# Side-chain swaps in a nanobody against a Varibaculum ATP synthase domain

A phenylalanine on one of the target's strands lies against residues from both CDR1 and CDR2 of the starting nanobody (VHH). The target is the beta-sandwich domain protein of the ATP synthase delta/epsilon subunit from Varibaculum.

Target sequence: MSSLSVKVVTRSGELFSGQAGFVSLPTTEGSLGILPGHLPFFGTITAGNVKVGMKENDPDARVFEVVPGFVSVDDDRVTIVVDGL

Starting nanobody: DVQLVESGGGLVQAGGSLRLSCAASGFTSDDYIDYWGRQAPGKGREWVSGIKPDDTYTAYASSVKGRFTISRDNAKNTLYLQMNNLKPEDTALYYCARVDLEDDEPPKEYWGQGTQVTVSS

In silico complex, binder last:
């Protein structure tokens, strides 16, 4: 029923584009989870792992090790901009 | 033909202020994120501050929060970074970037050549 449209973008190009059920992000206040219906958000990503999967604790989630960047969330669209691995 | 051009860098004493500008041209999307990044000598690139077009959504790296202010003039399609209380650690090449969120293509990130900021102690 509900899904996120997720893009992970770096300076060298797009690392991921697709649908997901959850996104986990490292932030200065700890790990942030994003599910469909999340309110608009724009914030800082710290170095760590970004996870994109179909559900929380998805064993098949895509994992991206990132440097600091930012995330924008609106209308179930998640755009993650980081400067590569 | 899209372009981002930074200006306003220079040499300033610690505690001083500078305002950087980034003029954007050729872009057709109104769905984007603008940001400032910086790269100090011998270090990787560091994200500094970002802003969405309606300017109600801004974010800052912890190292600059409270000292730097990002803003936009949408009529001039120009991004600004007001930098106050500058420290020698702020010395870097500052660049602006735009992430075009137009969703019928892979997202593209554009960036300028940068403007040098040097903070002396």
């Amino acid at each position: 029923m509900s899904s996120l449209s997720v893009k992970v973008v770096t300076r060298s190009g797009e690392l991921f584009s697709g649908q997901a059920g959850f996104v986990s992000l490292p932030t200065t206040e700890g790990s942030l989870g994003i599910l469909p219906g999340h309110l608009p958000f724009f914030g800082t990503i710290t170095a760590g792992n970004v996870k994109v999967g179909m559900k929380e604790n998805d064993p098949d989630a895509r994992v991206f090790e990132v440097v600091p960047g930012f995330v924008s969330v609106d209308d179930d669209r998640v755009t993650i901009v980081v400067d590569g691995l | 033909d899209v372009q981002l051009v930074e200006s306003g860098g220079g040499l300033v004493q610690a505690g001083g202020s500078l305002r950087l500008s980034c003029a954007a041209s050729g872009f057709t999307s109104d769905d984007y994120i603008d940001y400032w990044g910086r790269q100090a000598p011998g270090k990787g690139r560091e994200w500094v501050s970002g802003i969405k077009p309606d300017d109600t959504y801004t974010a800052y790296a912890s190292s600059v929060k409270g000292r730097f202010t990002i803003s936009r003039d949408n009529a001039k399609n120009t991004l600004y970074l007001q930098m106050n209380n500058l420290k020698p650690e702020d010395t870097a090449l500052y660049y602006c970037a735009r992430v075009d969120l137009e969703d019928d293509e892979p997202p593209k990130e554009y960036w300028g050549q940068g403007t040098q900021v040097t903070v002396s102690s």

All structures, and the effect of every swap, are inferred from computational predictions rather than measured. Numbering runs sequentially along each chain and follows no antibody scheme.

That phenylalanine, target F42, initially meets binder I33, K52, Y57 and A59, while nearby target F70 meets binder I33, Y35 and W47. Binder D31, R45 and K52 form salt bridges with target R77, D83 and D74, respectively. Each step is compared with the working design, the best sequence up to that point.

## Step 1: G50F

With G50F in CDR2, computed binding goes down sharply. The glycine only grazes target F42, and the variant cannot be placed reliably, so its contacts are unknown. A phenyl ring may simply not fit here. G50 stays.

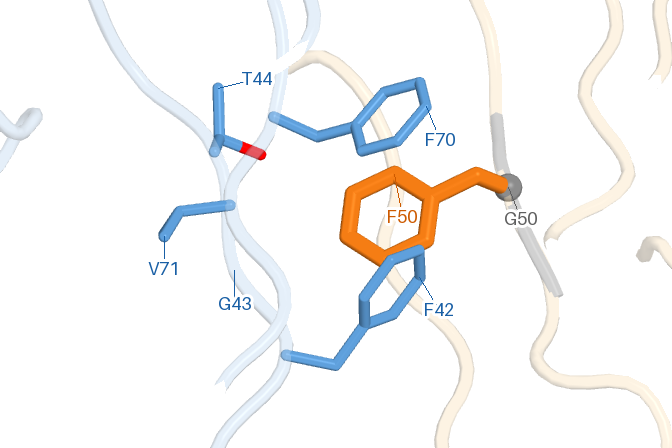
G50F, with the variant laid onto the earlier pose, showing the old residue in gray, the new in orange and target F42, G43, T44, F70 and V71 in blue. Each close-up shows one of several predicted models, with close polar atoms joined by dashes; the description keeps to bonds found in a majority of the models.

## Step 2: T56S

The CDR2 swap T56S leaves predicted affinity about level. Neither residue makes lasting contact with the target. Elsewhere, binder R45 loses its packing and salt bridge with target D83, at no evident cost. The swap is not adopted.

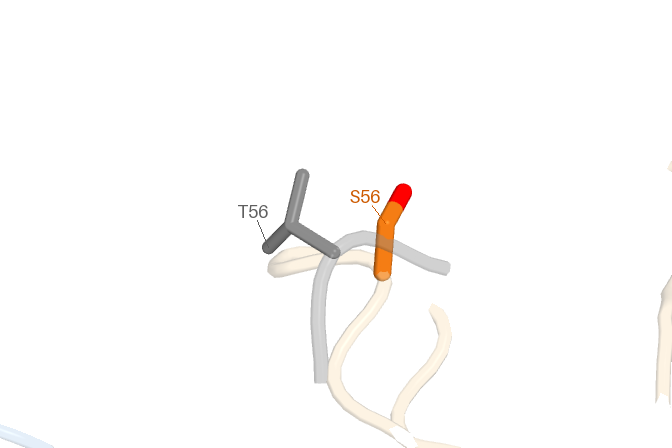
T56S, with no target residue near enough to draw.

## Step 3: K52N

K52N in CDR2 is predicted to destabilize the complex. Lysine rests against target F42, hydrogen-bonds to S72 and pairs with D74, whereas asparagine keeps only the F42 contact. Binder W47 also leaves target T44. The shorter, neutral amide probably lacks the reach and charge that this acidic spot favors, and K52 is retained.

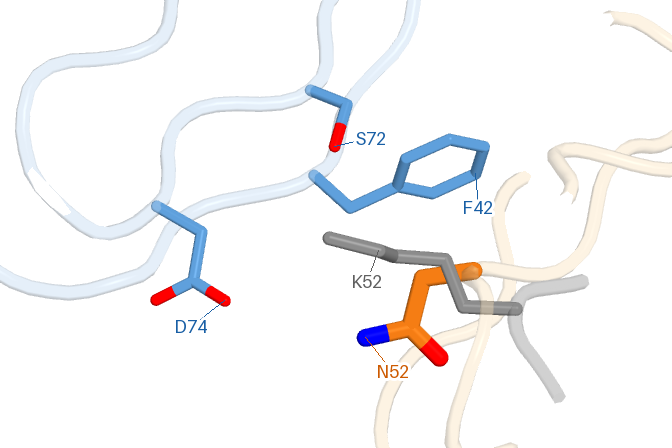
K52N beside target F42, S72 and D74.

## Step 4: L101G

Predicted affinity is lower with L101G in CDR3. Leucine's packing against target T79 gives way to a backbone hydrogen bond with target K7. That bond apparently does not repay the lost nonpolar contact, and glycine may also loosen the loop. Leucine stays.

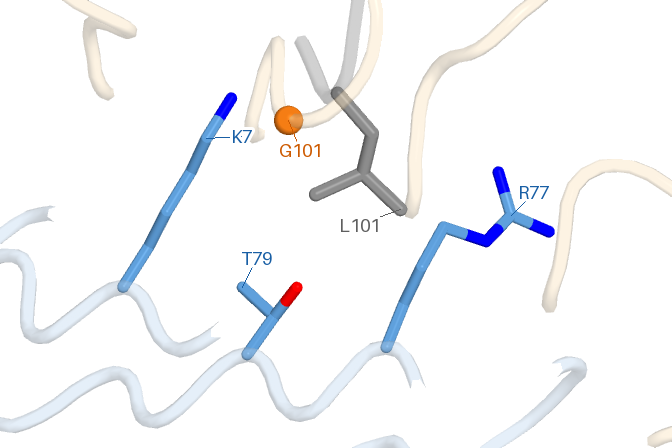
L101G with target K7, R77 and T79.

## Step 5: Y57F

Y57F in CDR2 makes little difference to computed binding. Either ring lies against target P40 and F42, suggesting that the hydroxyl is dispensable. A salt bridge appears between binder D103 and target R77 without a clear benefit, and the working design is unchanged.

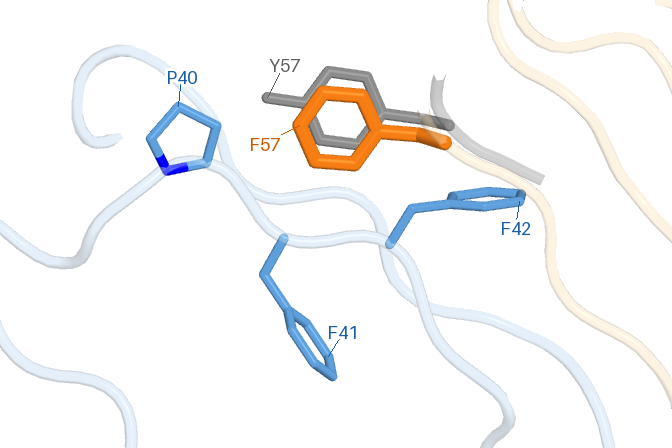
Y57F next to target P40, F41 and F42.

## Step 6: G50N, Y57R and T58A

When G50N, Y57R and T58A are made together in CDR2, computed binding goes down. N50 gains packing against target F70, but R57 only brushes target P40 and F42, where tyrosine sat firmly. A58 loses threonine's faint contact with F42, and binder I33 also comes away from that ring. Poorer coverage of F42 could explain the decline, although no single swap can be blamed. All three are discarded.

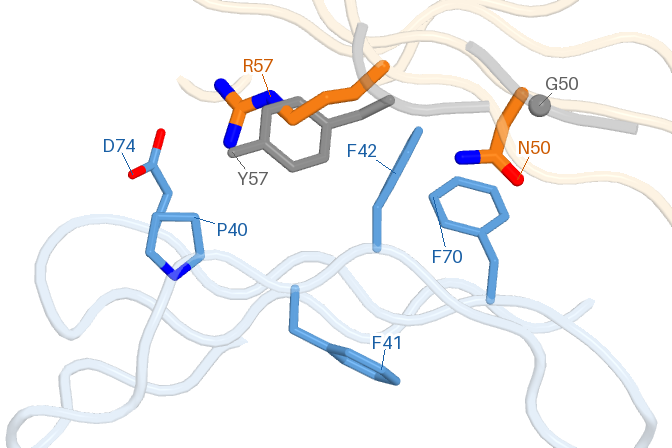
Y57R and G50N with target P40, F41, F42, F70 and D74.

## Step 7: Y57S, A59N and P106H

Combining Y57S, A59N and P106H leaves predicted affinity essentially unchanged. In CDR2, S57 and N59 still meet target F42 but give up P40 and G43, respectively. In CDR3, H106 loses proline's glancing contact with target E14. These positions seem fairly tolerant, though opposing effects could cancel. None of the swaps is kept.

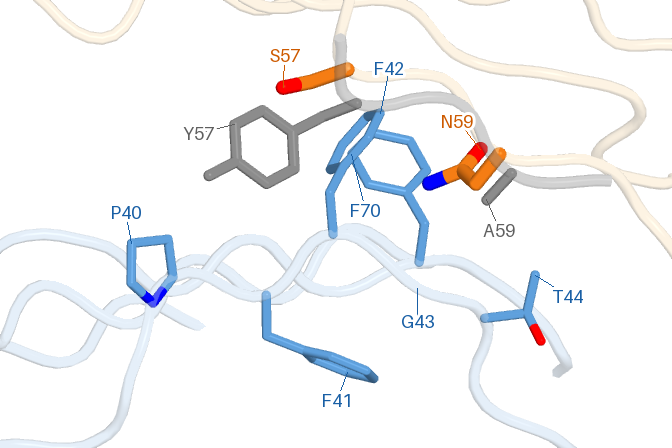
A59N and Y57S near target P40, F42, G43, T44 and F70.

## Step 8: L101F

L101F in CDR3 lowers predicted affinity. Leucine sits against target T79, while the variant's pose is too uncertain to assign contacts. Since glycine also fares worse, the position appears to suit a medium-sized aliphatic side chain, and L101 remains.

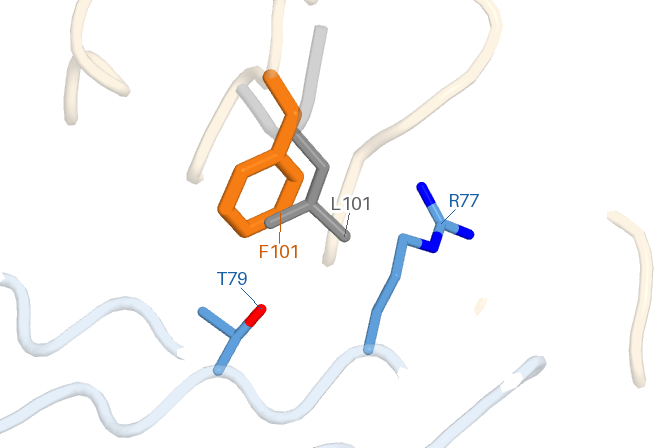
L101F with target R77 and T79.

## Step 9: P107A

With P107A in CDR3, computed binding goes up. Proline lies against target K7, V9 and E14; alanine keeps the V9 packing and makes a backbone hydrogen bond to E14. Replacing proline frees a backbone NH and relaxes the local geometry, which plausibly helps the loop bond to this strand. The variant becomes the working design.

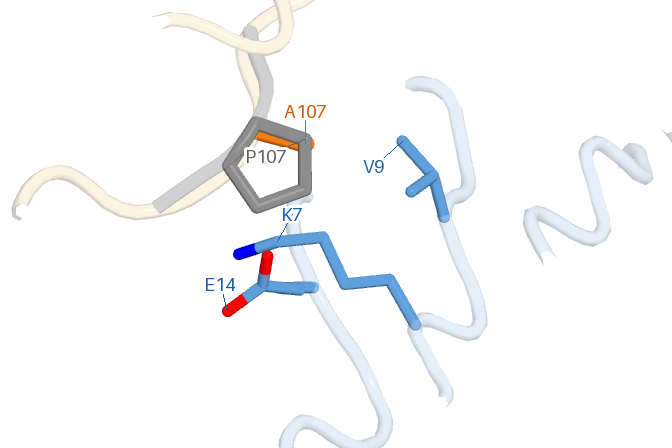
P107A beside target K7, V9 and E14.

## Step 10: I33L, Y57G and E109L

Together, I33L, Y57G and E109L are predicted to stabilize the complex. In CDR1, L33 keeps isoleucine's contacts with target F70 and T79 and trades F42 for S72. G57 gives up the ring's packing on target P40 and F42, now only skimming F42. In CDR3, position 109 shifts from target V9 to T10 and R11.

Elsewhere, binder Y35 gains packing against target V81 and D83 and a hydrogen bond to D83, while binder K52 loses its hydrogen bond to target S72. Closer seating around Y35 may account for the gain, but the contributions of the swaps cannot be separated. All three are carried forward.

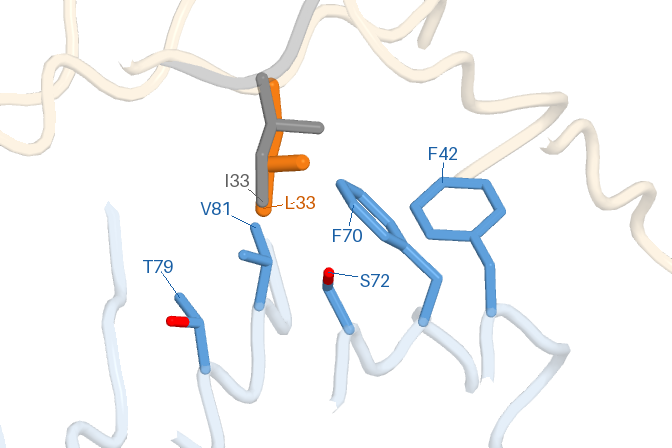
I33L among target F42, F70, S72, T79 and V81.

## Step 11: Y35G

Y35G in CDR1 brings computed binding down. Tyrosine contacts target F70, V81 and D83 and hydrogen-bonds to D83, none of which glycine preserves. Binder R45 and Y95 also lose hydrogen bonds to D83, and binder W47 leaves target T44. A ring with a polar tip seems well matched to this boundary between nonpolar and acidic surface, so Y35 is kept.

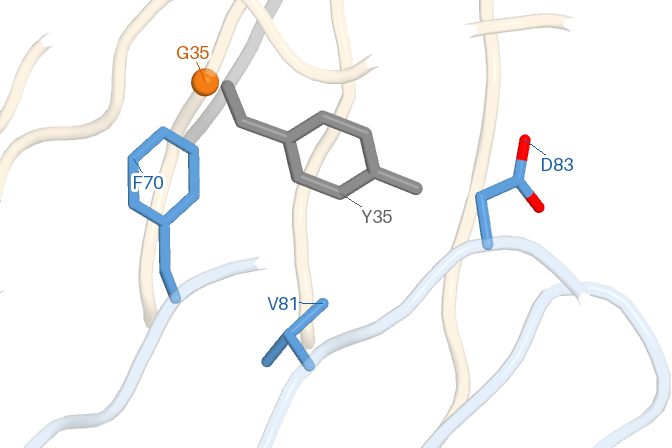
Y35G with target F70, V81 and D83.

## Step 12: D100V

Predicted affinity is higher with D100V in CDR3. Neither residue touches the target consistently, so the contacts do not explain the result. An indirect effect on loop shape or charge is possible. V100 joins the working design.

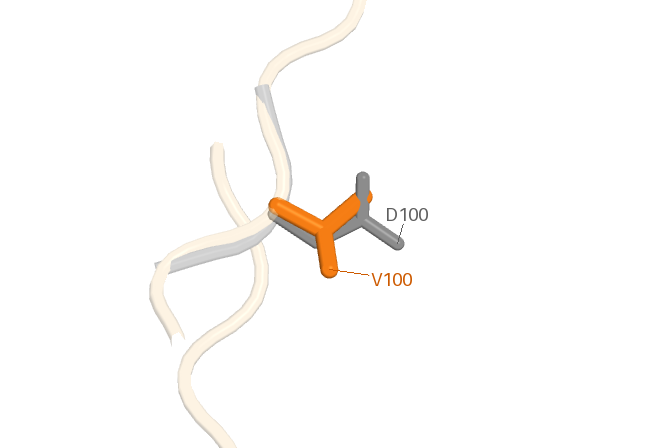
D100V, with no target residue close enough to show.

## Step 13: P106R

Computed binding holds roughly steady with P106R in CDR3. Proline only grazes target K7 and E14, whereas arginine settles against E14, though without a salt bridge despite their opposite charges. The working design keeps proline.

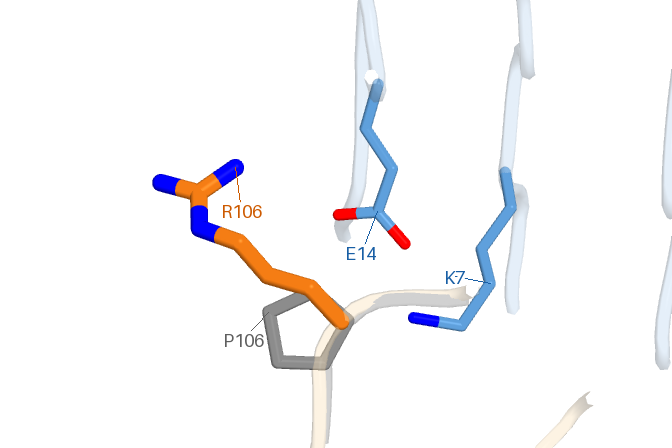
P106R near target K7 and E14.

## Step 14: D31Y, P106Y and A107R

The combination of D31Y, P106Y and A107R is predicted to destabilize the complex severely. In CDR1, aspartate's salt bridge with target R77 gives way to faint tyrosine contacts with D74 and R77. Neither Y106 nor R107 holds onto the target, so alanine's packing on target V9 and backbone bond to E14 disappear.

Binder R45 gains packing against target D83 but loses its bond to that residue's backbone, and binder Y60 loses its backbone bond to target T44. The losses at positions 31 and 107 are plausible causes, but neither is tested alone. The set is discarded.

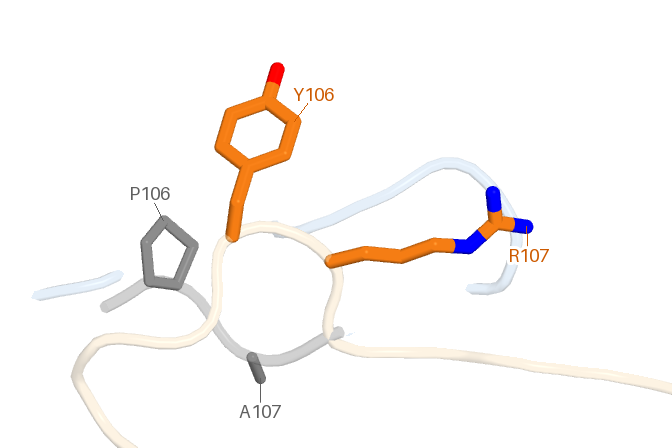
A107R and P106Y, with the old binder laid onto the new pose and no target residue near enough to draw.

## Step 15: K52Y

With K52Y in CDR2, predicted affinity is far lower. Tyrosine retains contact with target F42 and adds packing and a hydrogen bond at S72, but the salt bridge to D74 is gone. Binder W47 also loses target P68. Both replacements of K52 forfeit the charge pair, which suggests that it matters, and tyrosine's bulk may add to the penalty. Lysine stays.

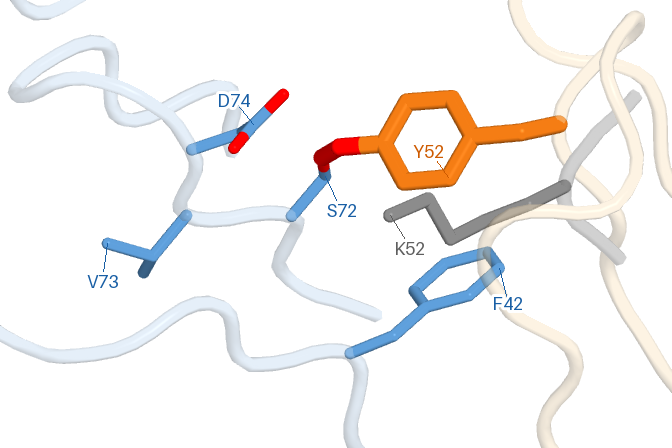
K52Y beside target F42, S72, V73 and D74.

## Step 16: T58M

T58M in CDR2 has no appreciable effect on computed binding. Methionine, like threonine, only brushes target F42, so its extra length finds no new surface. The swap is not adopted.

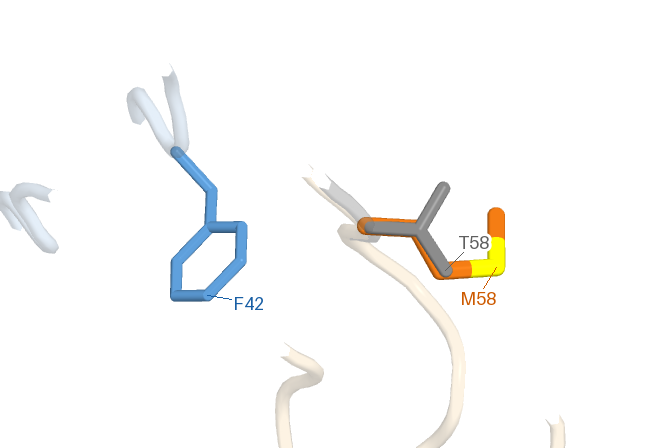
T58M near target F42.

## The design with I33L, Y57G, D100V, P107A and E109L

The best design carries these five swaps. Its predicted affinity is far higher than that of the starting nanobody, and its interface is modelled with confidence.

Final sequence: DVQLVESGGGLVQAGGSLRLSCAASGFTSDDYLDYWGRQAPGKGREWVSGIKPDDTGTAYASSVKGRFTISRDNAKNTLYLQMNNLKPEDTALYYCARVVLEDDEPAKLYWGQGTQVTVSS

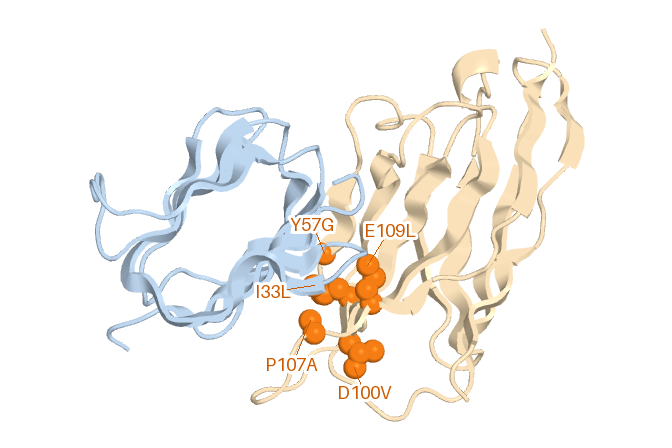
The final complex, with the target pale blue, the binder pale orange and the side chains that differ from the start as orange spheres.

The predictions favor a binder that covers the target's strands with aromatic and aliphatic side chains. Binder L33, Y35 and W47 surround target F70, with Y35 also bonding to D83. Binder K52 and A59 cover target F42, and binder V99 and L101 meet target V81 and T79. Among these, the swaps most directly support tyrosine at 35, a long, positively charged residue at 52 facing target D74, and a medium aliphatic residue at 101. The salt bridges from binder D31 and R45 persist, although their individual value is not established.

In CDR3, the predictions favor alanine at 107, with its backbone bond to target E14, and valine over aspartate at 100 for reasons that remain unclear. Binder L33, G57 and L109 are supported only as a group, and positions 56, 57, 58 and 106 tolerate at least some substitutions. The changes to avoid, on these predictions, are bulk at 50, loss of charge at 52, removal of the ring at 35, glycine or phenylalanine at 101, and large residues introduced together at 31, 106 and 107.